# Side-chain swaps in a nanobody against ATPase P

A lone arginine stands out in the site considered here on ATPase P from Betaproteobacteria, a helix-and-strand surface where acidic residues outnumber basic ones. The binder is a nanobody, and residues are numbered sequentially along each chain, not by an antibody convention. Every structure and outcome below comes from prediction, not measurement.

Target sequence: MTVCEFGIIGMRDEQCLRTVTNAIQDLPGITHVEITLASGRATIEFGTFVSEADIRQAVEDAGFATE

Starting nanobody: QVKLQESGGGLVQPGGSLRLSCASSVPVSILDGIGWYRQAPGKQRELVAGIASNGSTKYADSVKGRFTISRDDAKNTVFLQMNSLTTEDTAVYYCNAELRRGDTLSDYWGQGTQVTVSS

Modelled complex:
């Protein structure tokens, strides 16, 4: 199991939070997704089929920048 | 941290039944939602059944009338009773839990259990 943490920019409300969460959990091998709306912090636990880069790309494809 | 462990998968003939279990490391009564998803080869993961903290249930149209989700709060376990199985029910079945704490949303997934329906 691997864990990554990164920031997500542009989430303004609950709908944004749900959209990003759904985008991440659609990736194979995600076991835990934790995102805090106010801070924009994301903590993701995942297996060997996905990388932090894949996770960040999914967030960006959903319309939100990562830092 | 919530840990989920599925069990009860296996090989079954068409028309048969299986009961899946999902054991939770925390009381299931504190989770905002818990349920089952499945993923067949080459397909996207899809919701099968869910049960909310207030006891409300929902089911995918393809399983209504055949599958029943239930929970046992004393055992911290959620069950999926699967009846009248067909080959199209063959998939890896995953337990999923959702927990909300303030403005933080957490989703947890189990490792999955294989269900194979074959004559």

Each step makes swaps in the current lead, the best design so far. The first lead is the starting nanobody, which has no reliably modelled position on the target.

## 1. R100Y+D103E

There is reason to expect that R100Y+D103E makes binding weaker. In CDR3, the binder's third variable loop, an aromatic ring replaces a positive charge and an acid lengthens. Neither design docks convincingly, so contacts cannot explain the loss, and the starting design stays.

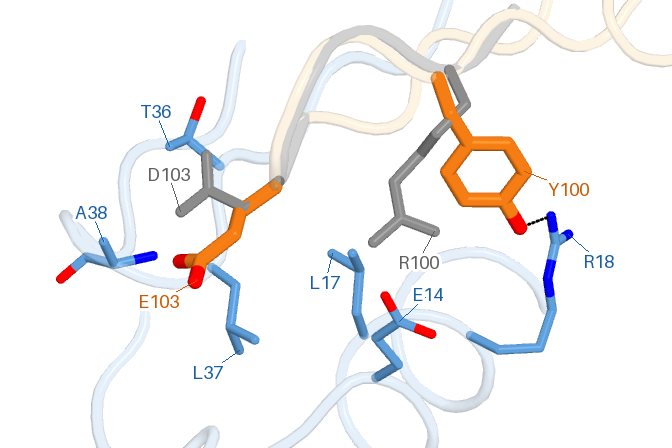
R100Y+D103E near target E14, L17, R18 and T36 to A38, with old side chains gray, new ones orange and target residues blue. Only one of the repeated predictions is pictured each time, with dashes for its possible hydrogen bonds; some don't hold up in repeat predictions, and the text doesn't count them.

## 2. E98P+S106P

With E98P+S106P, the binder is predicted to grip the target less well. Proline restricts the backbone and removes its hydrogen-bond donor, which may hamper CDR3, though no dependable pose confirms this. Both swaps are dropped.

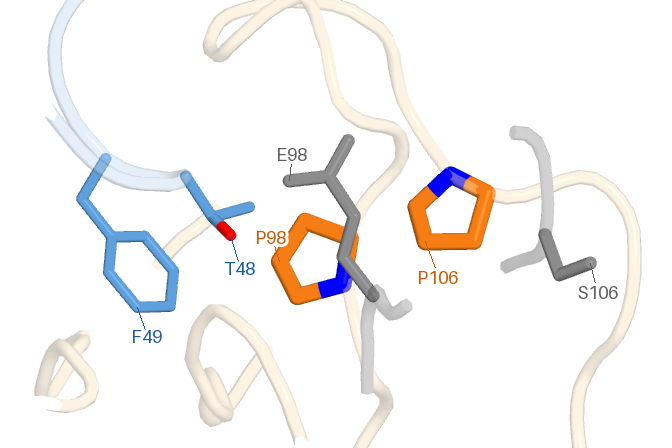
E98P+S106P near target T48 and F49, with the old binder laid onto the new pose.

## 3. L105K+D107E

Built from the current lead, the L105K+D107E variant is the weaker predicted binder and is set aside. A hydrophobic side chain becomes positively charged and an acid lengthens, but their target partners are uncertain.

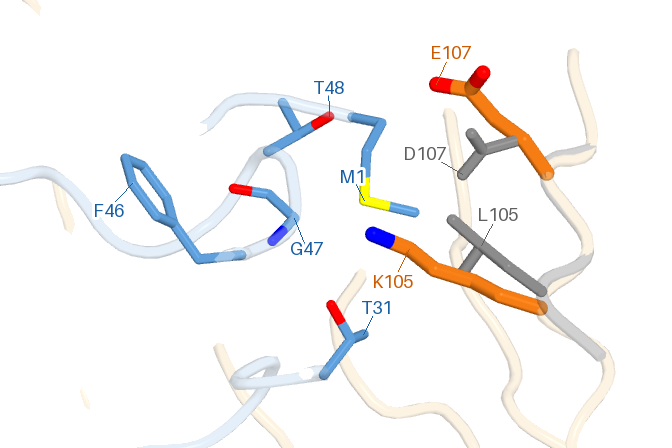
L105K+D107E near target M1, T31 and F46 to T48, with the old binder laid onto the new pose.

## 4. T104I+L105R

Predicted affinity after T104I+L105R is reduced. The loop loses a hydroxyl and again trades its leucine for a positive charge. Without a trustworthy pose the cause stays open, and the lead is unchanged.

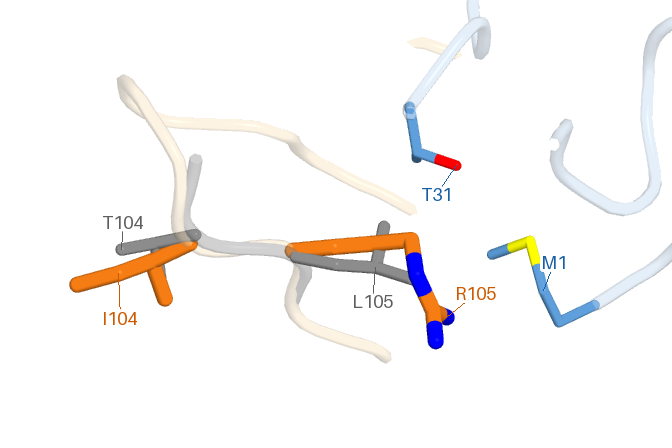
T104I+L105R near target M1 and T31, with the old binder laid onto the new pose.

## 5. L105D+Y108H

The pair L105D+Y108H underperforms the current lead in predicted binding and is discarded. Docking remains uncertain, but variants with either charge at binder position 105 have now lost ground, hinting that leucine's hydrophobicity matters.

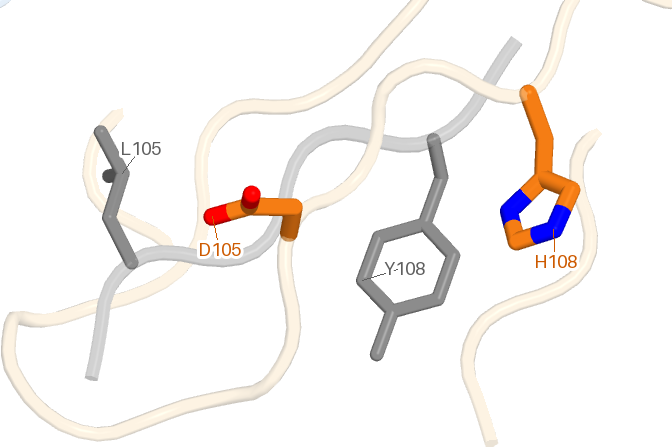
L105D+Y108H, with the old binder laid onto the new pose and no target residue close enough to draw.

## 6. L105N+Y108R

L105N+Y108R, placed in the current lead, shifts modelled binding unfavorably. A polar amide replaces leucine and a charge replaces an aromatic ring. Lost nonpolar surface may be responsible, though no reliable contacts show it. Neither swap is kept.

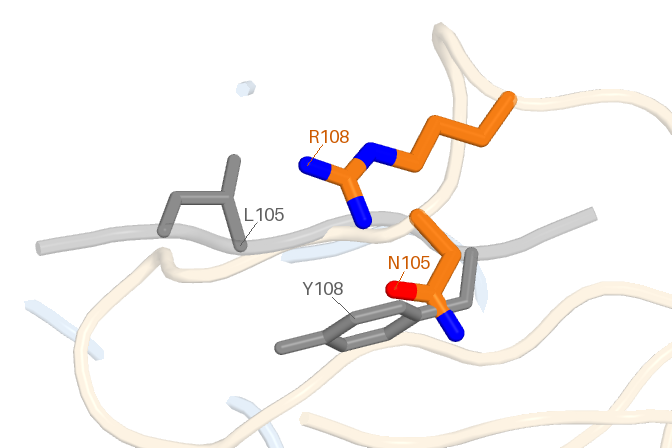
L105N+Y108R, with the old binder laid onto the new pose and no target residue within drawing range.

## 7. R100Y+D107H

There is reason to expect that R100Y+D107H makes binding neither stronger nor weaker. The loop gives up a positive and a negative charge together, and its placement stays unresolved. The swaps may be harmless or may offset each other, and the starting design remains the lead.

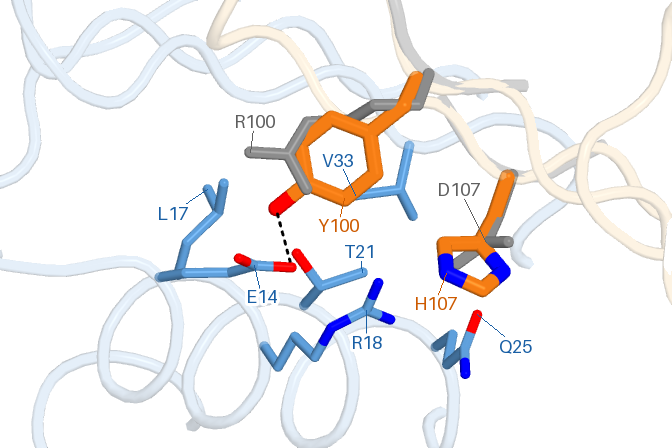
R100Y+D107H near target E14, L17, R18, T21, Q25 and V33.

## 8. S106F+Y108F

With S106F+Y108F, the binder is expected to hold the target less tightly. Both swaps remove a hydroxyl, and the first adds bulk. Extra hydrophobicity alone does not appear to help, although the contacts are too uncertain to say why. The pair is dropped.

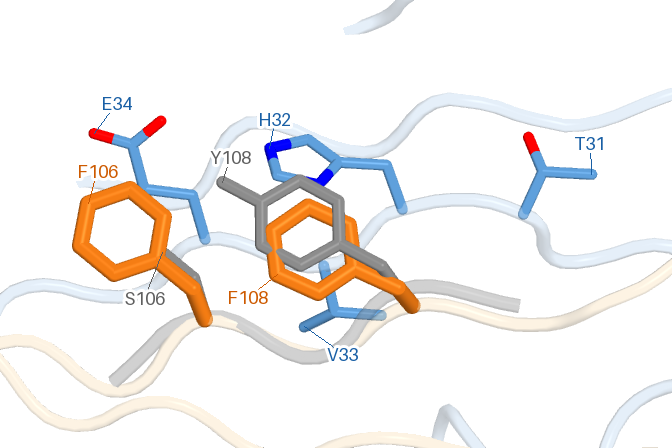
S106F+Y108F beside target T31, H32, V33 and E34.

## 9. S29T+R100E

Built from the current lead, the S29T+R100E variant is the stronger predicted binder and takes its place. A credible pose now emerges. Binder T29, in CDR1, makes no lasting target contact, while binder E100 lies near target E14.

Like charges should repel, so this contact does not explain the gain. Removing a positive charge may suit a helix that carries target R18, but neither swap is tested alone.

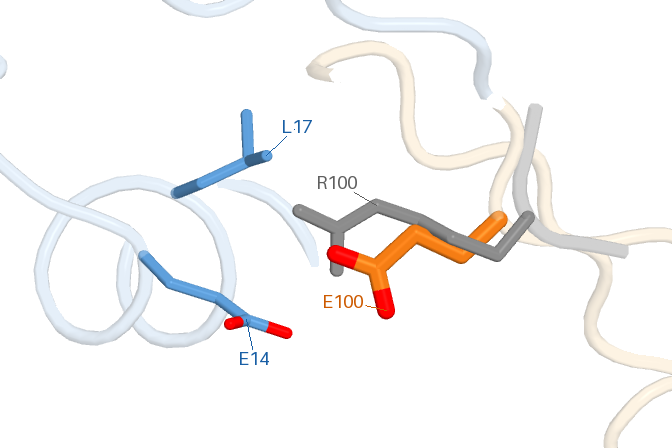
R100E near target E14 and L17.

## 10. S56A+L99D

Computed affinity after S56A+L99D is reduced. Neither binder S56, in CDR2, nor L99, in CDR3, steadily touches the target in the lead, yet the variant loses its well-defined pose. An indirect effect on loop shape is possible. Both swaps are discarded.

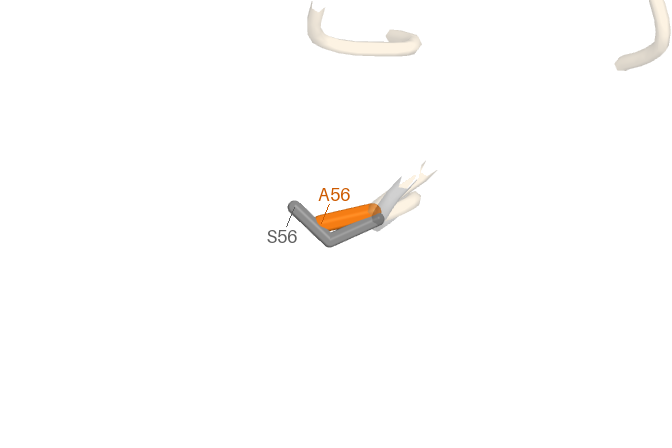
S56A, with the variant laid onto the earlier pose and no target residue close enough to draw.

## 11. N96E+D103T

The pair N96E+D103T falls short of the current lead in predicted binding and is not kept. In the lead, binder N96 has no stable partner, but D103 rests against target L37, pairs backbones with it and hydrogen-bonds to the backbone of target A38. The variant cannot be placed reliably, perhaps because threonine disturbs that arrangement.

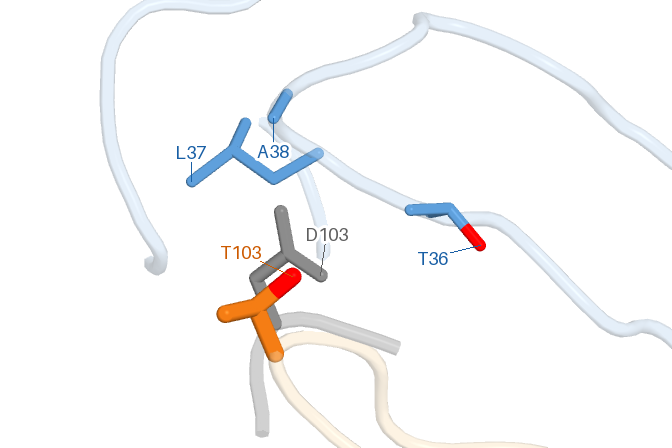
D103T near target T36, L37 and A38, with the variant laid onto the earlier pose.

## 12. N54D+D107V

N54D+D107V, placed in the current lead, shifts predicted binding strongly for the better, and both swaps carry forward. Binder position 54, in CDR2, has no steady target contact before or after. V107, like the aspartate it replaces, lies against target T21 and forms a backbone hydrogen bond with target V33.

The partners are unchanged, so chemistry is the likelier explanation. Valine favors strand geometry and can meet a threonine's methyl group without the cost of stripping water from a charge. A contribution from N54D cannot be excluded.

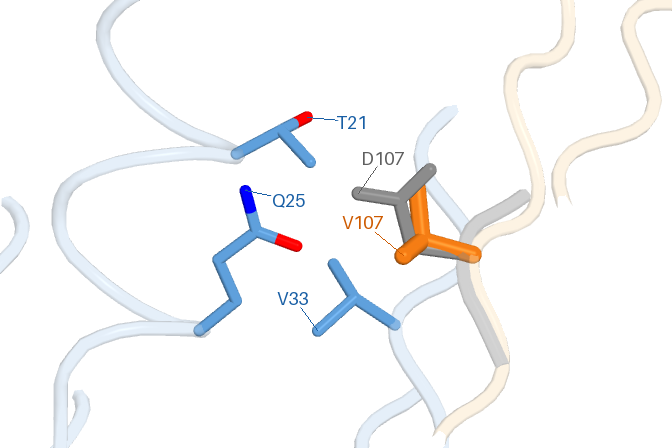
D107V near target T21, Q25 and V33.

## 13. E98D+V107L

There is reason to expect that E98D+V107L makes binding far weaker. Binder E98 forms a salt bridge with target R18, which the shorter D98 loses. L107 keeps the valine's contacts and also reaches target Q25.

Elsewhere, binder K3 loses its salt bridge to target E45, binder S106 its hydrogen bond to target E34, and binder W109 its packing against target Q25. Lost reach and added bulk may both unsettle the interface. The lead stands.

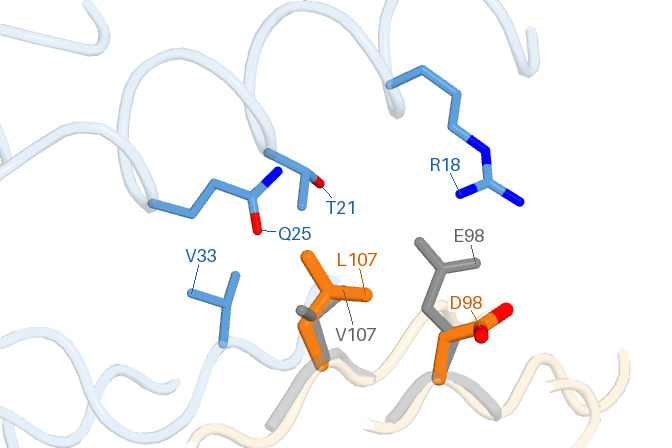
E98D+V107L near target R18, T21, Q25 and V33.

## 14. N96L+L105H

With N96L+L105H, the binder is predicted to grip the target far worse. Binder L105 nestles against target L17, R18 and T21 while its backbone bonds to target I35. The variant docks differently: H105 touches target L17 and T36 without that bond, and position 96, which only grazed target Q25, now meets target L37. Histidine may fit the leucine's niche poorly, though either swap could move the binder. Neither is kept.

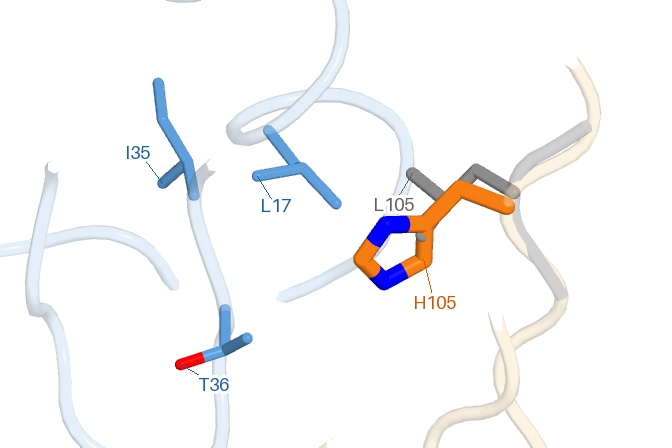
L105H near target L17, I35 and T36, with the old binder laid onto the new pose.

## 15. D103Y+L105Q

Built from the current lead, the D103Y+L105Q variant is by far the weaker predicted binder and is set aside. Binder Y103 retains the contacts with target L37 and reaches target E14, but loses the bond to target A38. Binder Q105 trades packing against target R18 for a hydrogen bond, keeping its other contacts.

The lead's salt bridge from binder E100 to target R18 also disappears, as does the bond from binder S106 to target E34. The new contacts apparently cannot repay these losses.

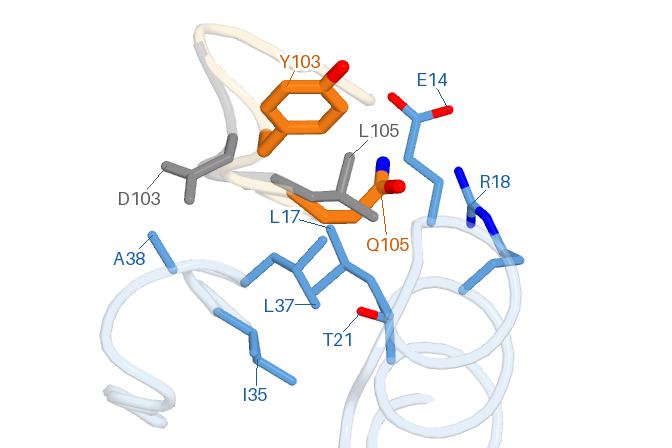
D103Y+L105Q near target E14, L17, R18, T21, I35, L37 and A38.

## 16. N96D+D103Q

Expected affinity after N96D+D103Q is reduced, so the lead stays. Binder position 96 loses its faint touch on target Q25. Q103 keeps the backbone bond with target L37 but no longer packs there, and it leans on target A38 without hydrogen bonding. Aspartate's short acidic side chain may suit this spot better, though its role is not isolated.

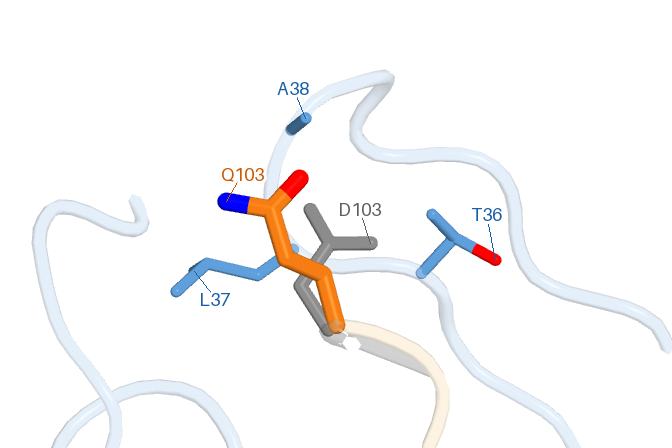
D103Q near target T36, L37 and A38.

## 17. L31F+S106N

The pair L31F+S106N outperforms the current lead in predicted binding and is kept. Binder position 31, in CDR1, makes no persistent target contact with either side chain. Whereas binder S106 hydrogen-bonds to target E34, N106 lies against E34 and hydrogen-bonds to target H32. The longer amide plausibly spans these neighbors on one face of the strand, though F31 may help indirectly.

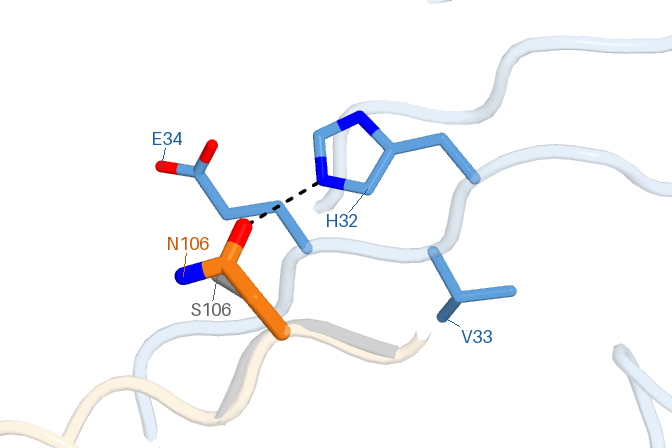
S106N beside target H32, V33 and E34.

## What the target wants from a binder

The best design combines S29T+L31F+N54D+R100E+S106N+D107V. It has a confidently modelled interface and is predicted to bind far better than the start.

Final nanobody: QVKLQESGGGLVQPGGSLRLSCASSVPVTIFDGIGWYRQAPGKQRELVAGIASDGSTKYADSVKGRFTISRDDAKNTVFLQMNSLTTEDTAVYYCNAELERGDTLNVYWGQGTQVTVSS

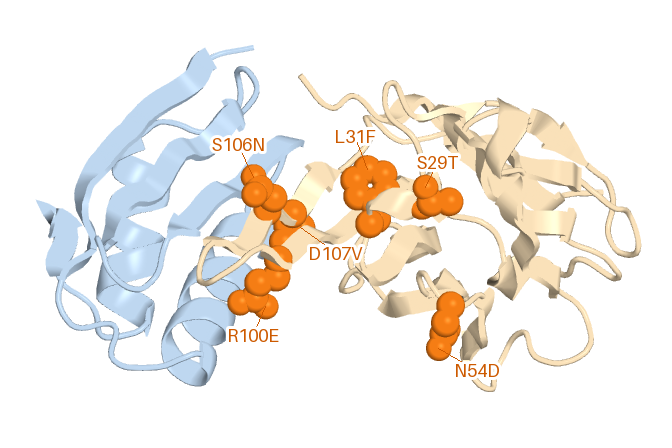
The final complex, with the target pale blue, the binder pale orange and side chains that differ from the start as orange spheres.

The predictions favor a CDR3 that runs alongside the target's strand, with the backbones of binder D103, L105, V107 and framework W109 bonding to target L37, I35, V33 and T31, respectively. Toward the helix, they favor leucine at binder position 105, a compact valine at 107, and glutamates at 98 and 100 that reach target R18.

Along the strand, the favored design uses small polar side chains: binder D103, T104 and N106 hydrogen-bond to target A38, T36 and H32, respectively, while the ring of binder Y108 also rests on H32. In the binder's framework, K3 pairs with target E45, and R45 and W109 engage target Q25.

Because swaps always come in pairs, single-position lessons remain inferences. With that caution, the predictions argue against polar or charged residues at binder position 105, replacing D103, prolines at 98 and 106, and shortening E98 while enlarging V107.